Side-chain chemistry at an antibody interface with a bacterial ribosome silencing factor

This site on a bacterial ribosome silencing factor sets aromatic and aliphatic side chains beside a run of glutamates. An antibody Fv must therefore cover a nonpolar surface while leaving the nearby carboxylates solvated or suitably paired. Nothing here has been assayed: the structures and all effects on binding are a model's predictions.

Target sequence: MGCKEYKSIKMTKTTNPKKISLMLVEELAEEVKLINVEKKITWTKNFIIATAQNKTHLRTLRESTKIWLKKNGLEGINPEGSEAESEWSLLDLGDTIIHLMTPAARDYWDIDGLVEECLIVYES

Starting Fv: VH: QVQLVQSGAEVKKPGSSVKVSCKASGGISSYGALSWVRQAPGQGLEWMGGILLFLGIANYAQKFQGRVTITADESSAYMELSSLRSEDTAVYYCATDEDDSSLINLDYWGQGTLVTVSS VL: DIQMTQSPSTLSASVGDRVTITCRASQNIYDYLAWYQQKPGKAPNLLIYKASTLHTGVPSRFSGSGSGTEFTLTISSLQPDDLATYYCQQNYSRDTFGQGTKVEVK

Predicted starting complex, target first:
């Protein structure tokens, strides 16, 4: 189990994670993957992993995702995440966790390796 | 402000294992990272590995791959080093990396745990 | 593994001197470099991160510069309190420390 705070306070709501993945691609995120993680992770269904070009682009991707949630009737979901100086921004949507990362963060922590045996639902 | 308190000094025989604990006051952040760094007597700092606390993903220095295991629960992180040798005698530090510094740096350090390996 | 080489290994300087410590990476680490100060018998303290950003509470006489493979820690006017060993650290990929620079105040 990864995060105790996530399990205690998150509101679970069905999202359309493929549409979020496609929005991230349109916002120029790279190496976007939508992965069903139920084989490895018990407290969520999907990871979306996306690479921002830098910390500024990561902030923009985070804001674009929040705007997308509002436009799609999901404004009640309050994704947790660090402020904009992070190399890794996490957005917790309940059934889907979005990982927005700089290239350095993605290589350093190798989150792709954590879920490598899981089903890739979409890959850009 | 995070305060890290480590378990006490240990004396171990070659071939055995040691598990050092590191407790964070107020619990461990969902987005923080924690590293283990050791320092042999009179020597420099040596990063052993770290853990991304939210996901439980550990990353290890190649030198220690296969001998070190880094884990965490809600209040503490642990470093277990197996197949101990005399050259593993060192002070072992835990140090944390807050949310905004997941790839930046080790802001807060524990007091250190002396592990002595001798026959 | 990315190797970090510091120079000099030891340095002796007078109070008020400008002190420069150099750190070289074996490959491009961009600006993913930190500097630490360690006083005898104590845990290290963060001085500078992201090559040039001064950590909270660190005196302004400390500064960092560089990117890519060459980095410098500068103490503009050495003080007696700066007796310590200084380490650079890359955190671009599987952190590594330089071997340290011991600064002695004369």
């Amino acid at each position: 189990m990864g995060c105790k705070e996530y399990k205690s306070i998150k509101m679970t709501k069905t999202t359309n994670p493929k549409k979020i993945s496609l929005m991230l691609v349109e916002e120029l995120a790279e190496e976007v993957k939508l992965i069903n993680v139920e084989k490895k992770i018990t407290w969520t269904k999907n990871f979306i992993i996306a690479t921002a070009q830098n910390k500024t682009h990561l902030r923009t991707l985070r804001e674009s995702t929040k705007i997308w949630l509002k436009k799609n009737g999901l404004e009640g979901i309050n994704p947790e995440g660090s402020e904009a100086e992070s190399e890794w921004s996490l957005l917790d949507l309940g059934d889907t966790i979005i990982h927005l990362m700089t290239p350095a963060a993605r290589d350093y922590w190798d989150i792709d390796g954590l879920v490598e045996e899981c089903l890739i639902v979409y890959e850009s | 402000q995070v305060q890290l308190v480590q378990s006490g000094a240990e004396v171990k025989k070659p071939g055995s294992s040691v598990k050092v604990s590191c407790k964070a006051s107020g619990g461990i952040s969902s987005y923080g990272a924690l590293s283990w760094v050791r320092q042999a007597p009179g020597q420099g700092l040596e990063w052993m590995g770290g853990i991304l606390l939210f996901l439980g993903i550990a990353n290890y220095a190649q030198k220690f791959q296969g001998r070190v295991t880094i884990t965490a629960d809600e209040s503490s992180a642990y470093m277990e080093l197996s197949s101990l040798r005399s050259e593993d005698t060192a002070v072992y530090y835990c140090a944390t990396d807050e949310d905004d510094s997941s790839l930046i740096n080790l802001d807060y350090w524990g007091q250190g745990t002396l592990v002595t390996v001798s026959s | 593994d990315i190797q970090m080489t510091q120079s000099p290994s030891t340095l002796s300087a007078s109070v008020g001197d400008r002190v420069t410590i150099t750190c070289r990476a074996s490959q491009n680490i961009y600006d993913y470099l930190a500097w630490y100060q360690q006083k005898p018998g104590k845990a290290p303290n963060l001085l500078i991160y992201k090559a040039s950003t001064l950590h909270t509470g660190v005196p302004s006489r400390f500064s960092g510069s560089g990117s890519g493979t060459e980095f410098t820690l500068t103490i503009s006017s050495l003080q007696p309190d700066d007796l310590a060993t200084y380490y650079c650290q890359q955190n671009y990929s599987r952190d590594t420390f330089g071997q340290g620079t011991k600064v002695e105040v004369k």

Numbering is sequential along each chain and follows no antibody scheme. Initially, heavy-chain CDR-H2 covers target W43, W88, W109 and neighbouring residues, while light-chain Y32 and K50 engage target E87. Each design is built from and compared with the baseline, the best design so far.

1. Light-chain Y92→N replaces a CDR-L3 tyrosine that grazes target Y108. The binder bearing it is predicted to underperform the baseline, and the mutation is dropped. The variant cannot be placed reliably on the target, and so faint an original contact does not explain the loss.

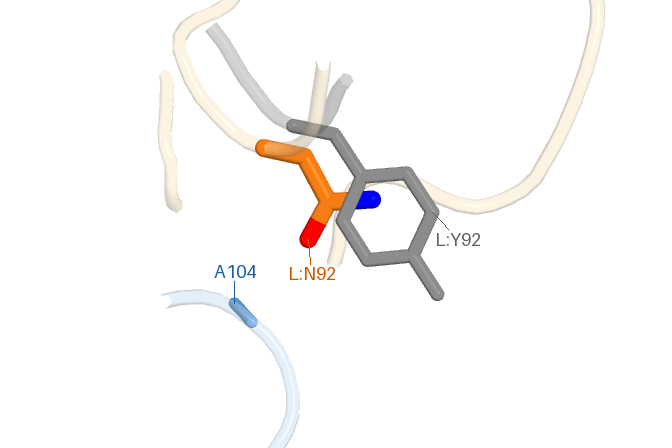
Light-chain Y92→N is shown near target A104, with the old side chain gray, the new one orange and the target blue. The close-ups each come from a single predicted structure, whose polar contacts are dashed; the description keeps to bonds found in a majority of the models.

2. Heavy-chain F54→H + L55→Y + L103→F changes three nonpolar contacts: F54 meets target W43 and L90, L55 meets target W43, W88, H99 and I111, and L103 meets target E87. With these mutations, the modelled association seems to deteriorate, so the baseline stands. No dependable pose emerges. Added polarity and bulk may suit the hydrophobic patch poorly, but no mutation is isolated.

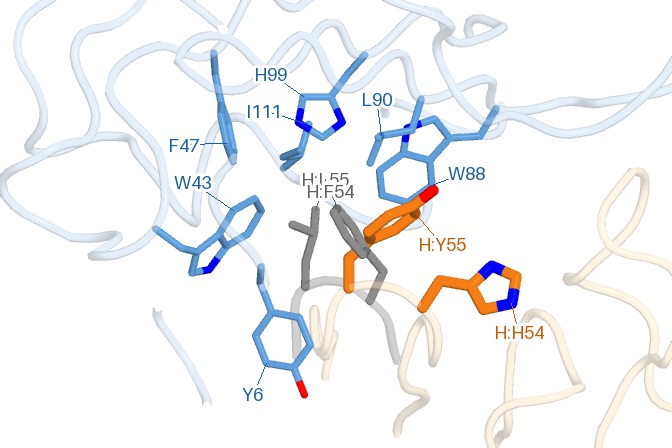
Heavy-chain F54→H + L55→Y is shown with target Y6, W43, F47, W88, L90, H99 and I111.

3. Light-chain N91→G removes a CDR-L3 side chain at a position in marginal contact with target Y108. The mutation is predicted to be affinity-enhancing and enters the baseline. Glycine makes the same marginal contact, so the gain may come from greater backbone freedom or relief of crowding within the Fv.

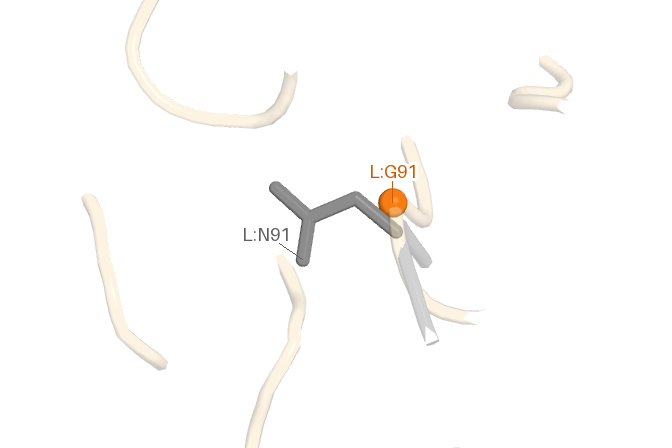
Light-chain N91→G is shown, with no target residue near enough to draw.

4. Light-chain Y92→E puts a carboxylate where tyrosine skims target Y108. All told, the variant is predicted to bind far more weakly and is discarded. Its pose is uncertain. Since neutral asparagine also loses here, the ring itself probably matters, and negative charge may add a penalty near an acidic site.

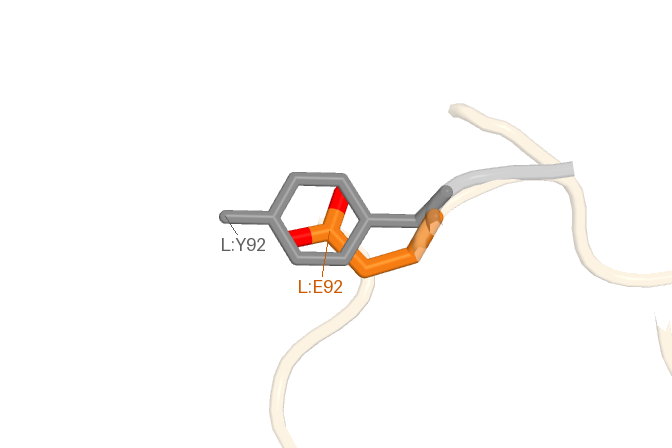
Light-chain Y92→E is laid onto the earlier design's pose, with no target residue near enough to draw.

5. Heavy-chain I57→L moves the branch point of a CDR-H2 side chain resting against target I111 and L114. For this variant, predicted binding probably persists unchanged, and the baseline keeps isoleucine. Leucine retains target L114 and trades I111 for W109, apparently an even exchange of nonpolar contact.

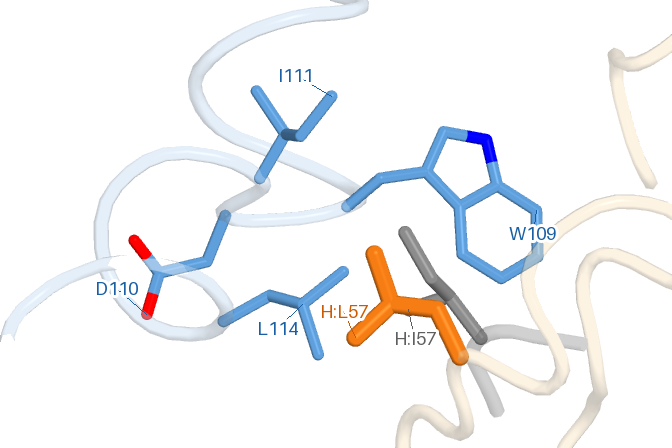
Heavy-chain I57→L is shown with target W109, D110, I111 and L114.

6. Heavy-chain G50→E + L55→F + D100→Y enlarges three residues. G50 brushes target W109, L55 sits among target W43, F47, W88, H99 and I111, and D100 skirts target E85, S86 and E87. For this binder, the combination greatly hinders predicted binding and is rejected. The pose is unresolved; a charge beside tryptophan and crowding of the hydrophobic patch are both possible causes.

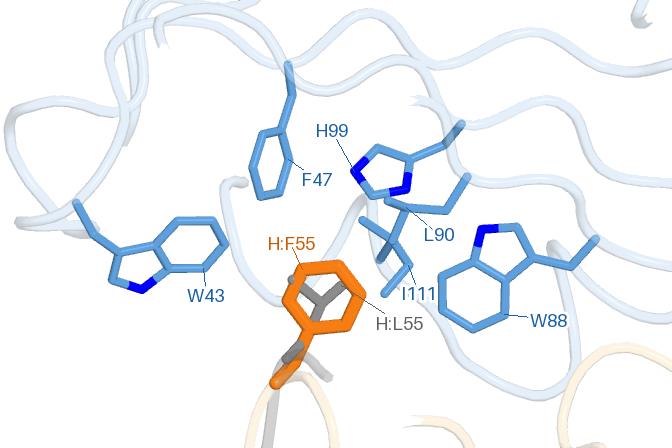
Heavy-chain L55→F is shown with target W43, F47, W88, L90, H99 and I111.

7. Heavy-chain A33→K + L53→G alters a CDR-H1 alanine lying against target W109 and a CDR-H2 leucine without a lasting target contact. The binder bearing both is predicted to underperform the baseline badly and is set aside. No reliable pose is found. Lysine may not fit where a methyl group does, or glycine may loosen CDR-H2.

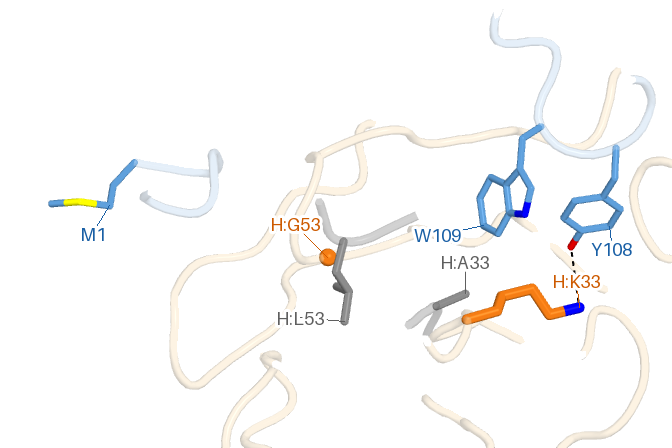
Heavy-chain A33→K + L53→G is shown with target M1, Y108 and W109.

8. Heavy-chain N105→R changes a CDR-H3 residue that has no consistent target partner. With this mutation, the modelled association seems to improve, and arginine is carried forward. It too lacks a persistent contact, although heavy-chain F54 now reaches target Y6. Longer-range attraction to the target's glutamates is a plausible explanation.

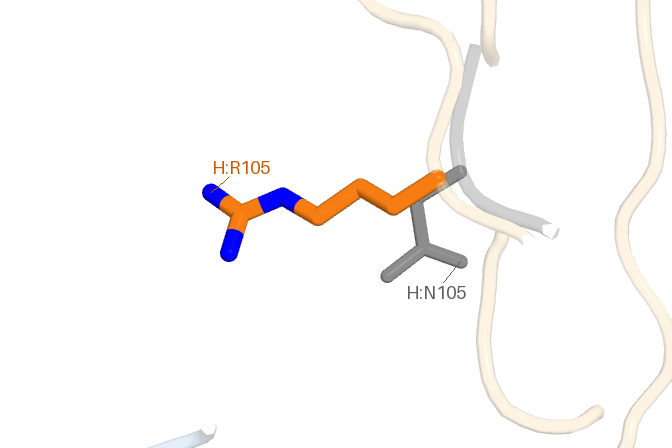
Heavy-chain N105→R is shown, with no target residue near enough to draw.

9. Heavy-chain D100→L + S101→G accompanies light-chain T53→N. In CDR-H3, D100 grazes target G81, E85, S86 and E87, and the S101 backbone hydrogen-bonds to target W109; light-chain T53 has no regular partner. The set is predicted to be affinity-enhancing and becomes the baseline. Heavy-chain L100 now lies against target E80, W88 and L90, G101 forms a backbone-to-backbone hydrogen bond with target E87, and L103 gains target A104 and A105. Light-chain N53 only brushes target E85. Exchanging a carboxylate near glutamates for nonpolar packing probably helps, although this is not isolated and heavy-chain D99 now approaches the like-charged target E83.

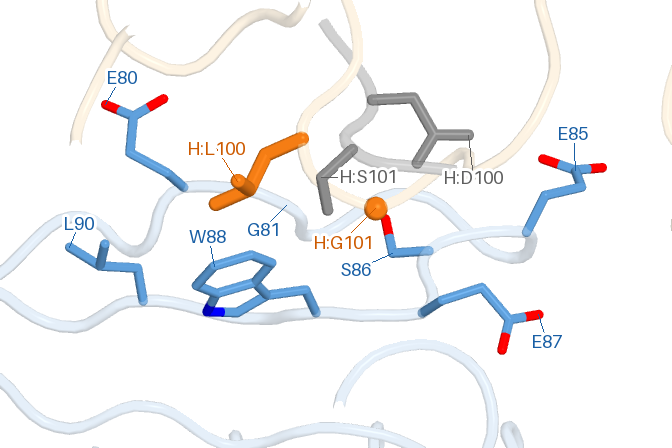
Heavy-chain D100→L + S101→G is shown with target E80, G81, E85, S86, E87, W88 and L90.

10. Heavy-chain I51→N + L52→I + G101→H spans two loops. I51 skims target W109, L52 contacts target W88 and W109, and G101 bonds to the target E87 backbone. All told, the variant is expected to bind far more weakly and is not kept. Heavy-chain I52 and H101 preserve those contacts, and H101 adds target G81, S86 and W88. However, heavy-chain N51 disengages, L55 loses target L114, and R105 loses a salt bridge that it makes with target E83 in the baseline. Any of the three mutations could be responsible.

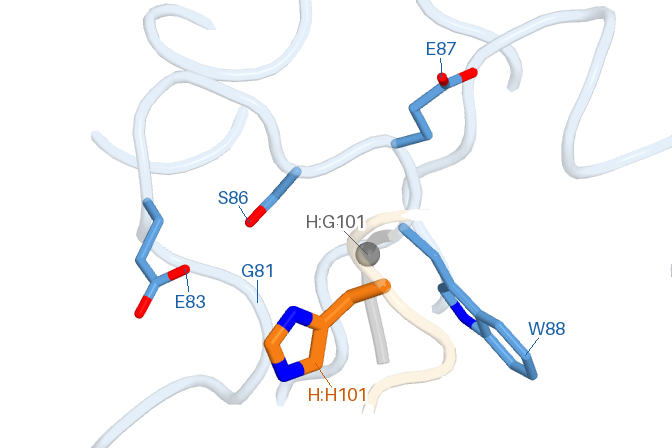
Heavy-chain G101→H is shown with target G81, E83, S86, E87 and W88.

11. Heavy-chain I51→N now appears alone, at the position that skims target W109. For this variant, predicted binding probably deteriorates sharply, so isoleucine stays. No trustworthy pose results. This mutation could by itself account for the preceding loss, perhaps because isoleucine anchors CDR-H2 to the hydrophobic interior of its domain.

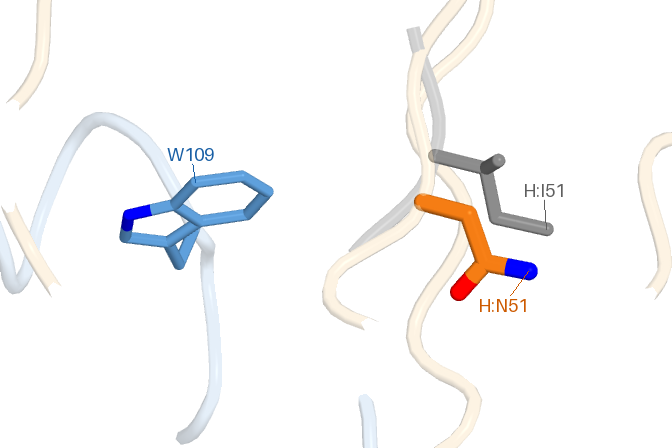
Heavy-chain I51→N is shown with target W109.

12. Heavy-chain L55→V + D99→T accompanies light-chain S93→I. Heavy-chain L55 contacts target W43, F47, W88, I111 and L114, D99 lies near target E83, and light-chain S93 grazes target Y108. For this binder, the set severely hinders computed binding and is dropped. Heavy-chain V55 keeps only target F47 and L114; T99 hydrogen-bonds to target E83, but R105 loses its salt bridge there. Light-chain I93 has no lasting contact. Valine is probably too short to fill the patch, though the effects cannot be separated.

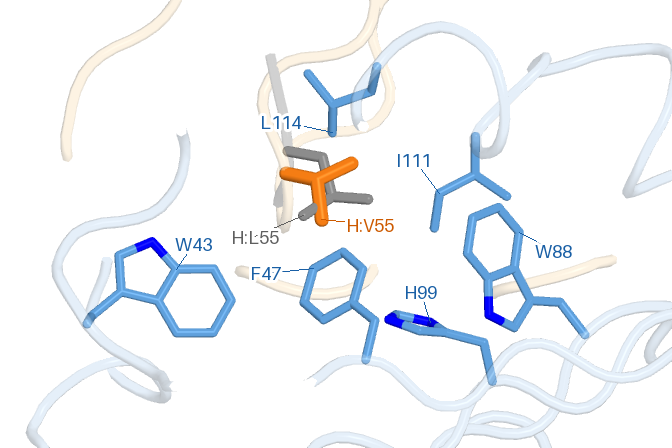
Heavy-chain L55→V is shown with target W43, F47, W88, H99, I111 and L114.

13. Heavy-chain I57→L + A58→T + S102→M changes I57, which rests against target I111 and L114, A58, which has no regular partner, and S102, which brushes target E87. The binder bearing these mutations is predicted to outperform the baseline and replaces it. Heavy-chain L57 adds target W109, T58 grazes it, and M102 extends across target E87, A104, A105 and Y108. Heavy-chain N59, G101 and L103 also engage target W109, while L100 releases target E80 and L103 releases target E87 and A104. Because I57→L alone is neutral in an earlier background, methionine's flexible nonpolar reach is a likely but unproven contributor.

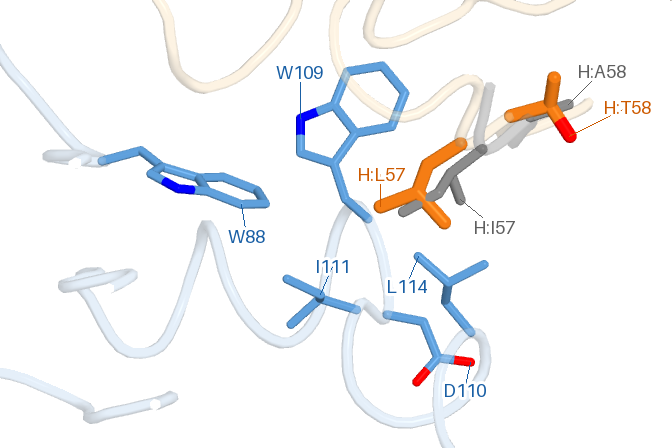
Heavy-chain I57→L + A58→T is shown with target W88, W109, D110, I111 and L114.

14. Heavy-chain L57→Y replaces the leucine touching target W109, I111 and L114. With tyrosine, the modelled association seems to deteriorate greatly, and leucine is retained. The ring keeps target W109 and L114 but loses I111, and heavy-chain Y31 parts from target L90. A space that accepts either leucine or isoleucine may be too tight for a rigid phenol.

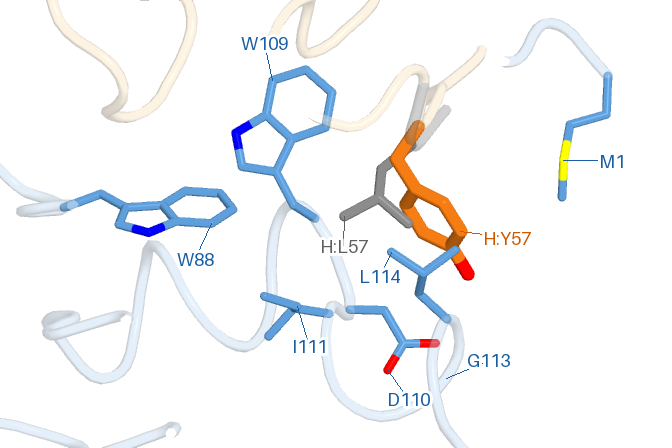
Heavy-chain L57→Y is shown with target M1, W88, W109, D110, I111, G113 and L114.

15. Heavy-chain G56→P + N59→D accompanies light-chain Y92→N. Heavy-chain G56 has no stable contact, N59 hydrogen-bonds to the target Y108 backbone and leans on target Y108 and W109, and light-chain Y92 meets target A104. The set is predicted to be strongly affinity-reducing and is rejected. Proline finds no partner, and the other new residues merely graze target Y108. Aspartate lacks asparagine's side-chain donor, which may explain the missing bond, but Y92→N is already unfavorable alone and proline may strain the loop.

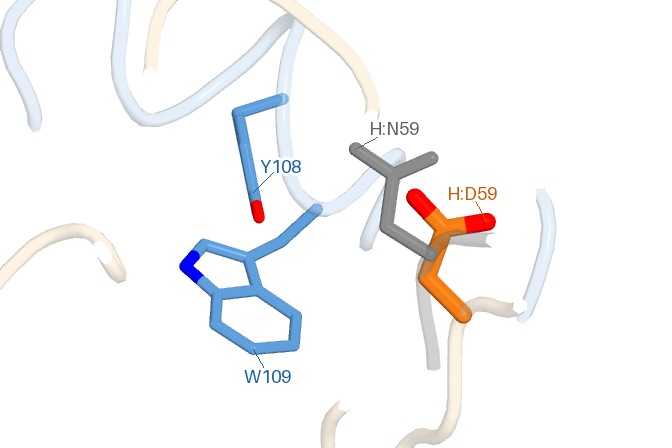
Heavy-chain N59→D is shown with target Y108 and W109.

16. Heavy-chain L53→V + G56→M alters two CDR-H2 residues without persistent target contacts. All told, the variant is predicted to bind about as well as the baseline, which stays. Valine brushes target K4 and methionine rests against target G2. Contacts with a possibly mobile terminus may be worth little, or the mutations may offset each other.

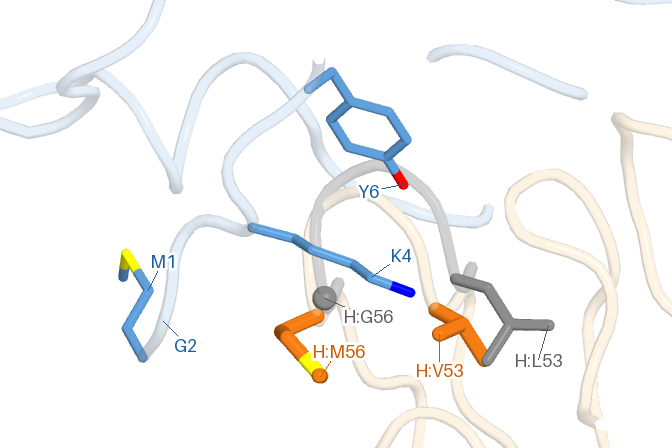
Heavy-chain L53→V + G56→M is shown with target M1, G2, K4 and Y6.

17. Heavy-chain S30→D + light-chain Y32→F changes an unengaged CDR-H1 serine and a CDR-L1 tyrosine that hydrogen-bonds to target E87 and lies against E87 and A104. For this variant, predicted binding probably improves, and both mutations are kept. Phenylalanine preserves the packing without the hydrogen bond, while aspartate stays unengaged. Heavy-chain L53 gains target M1, F54 gains target H99, and framework D73 forms a backbone hydrogen bond with target G2, although L55 loses target W88. The hydroxyl appears dispensable, and the gain may reflect a small repositioning attributable to either mutation.

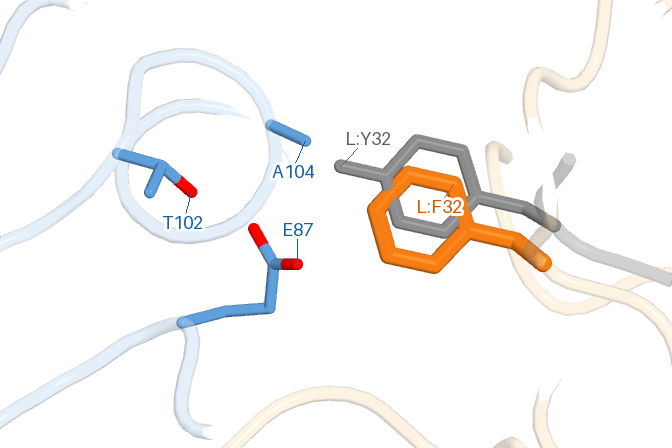
Light-chain Y32→F is shown with target E87, T102 and A104.

Design 17 is the best overall and is predicted to bind far better than the starting Fv. It carries heavy-chain S30→D + I57→L + A58→T + D100→L + S101→G + S102→M + N105→R and light-chain Y32→F + T53→N + N91→G.

Final Fv: VH: QVQLVQSGAEVKKPGSSVKVSCKASGGISDYGALSWVRQAPGQGLEWMGGILLFLGLTNYAQKFQGRVTITADESSAYMELSSLRSEDTAVYYCATDEDLGMLIRLDYWGQGTLVTVSS VL: DIQMTQSPSTLSASVGDRVTITCRASQNIYDFLAWYQQKPGKAPNLLIYKASNLHTGVPSRFSGSGSGTEFTLTISSLQPDDLATYYCQQGYSRDTFGQGTKVEVK

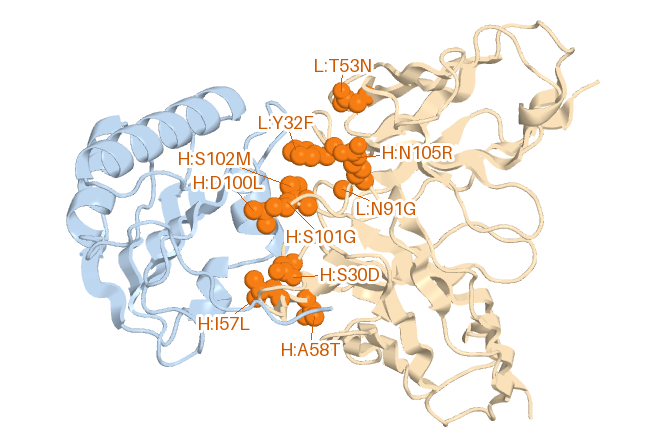
The final complex is shown with the target pale blue, the binder pale orange and the side chains that differ from the start as orange spheres.

The predictions favor closely fitted nonpolar side chains over target W43, W88, L90, W109, I111 and L114. Heavy-chain A33, L52, F54 and L55 supply this cover, together with a branched aliphatic residue at position 57, while the N59 amide bonds to the target Y108 backbone. In CDR-H3, the favored combinations place leucine at 100, glycine at 101 and methionine at 102, extending the cover toward target A104 and Y108. Positive charge, as at heavy-chain R105 and light-chain K50, appears to suit the acidic rim. The favored light chain also has aromatic rings at 32 and 92 and glycine at 91.

The predictions argue most directly against asparagine at heavy-chain 51, tyrosine at heavy-chain 57, and asparagine or glutamate at light-chain 92, so even residues with little target contact deserve care. Resizing heavy-chain L55 or adding charge at heavy-chain 33, 50 or 59 also looks unfavorable, although that evidence comes only from combined mutations.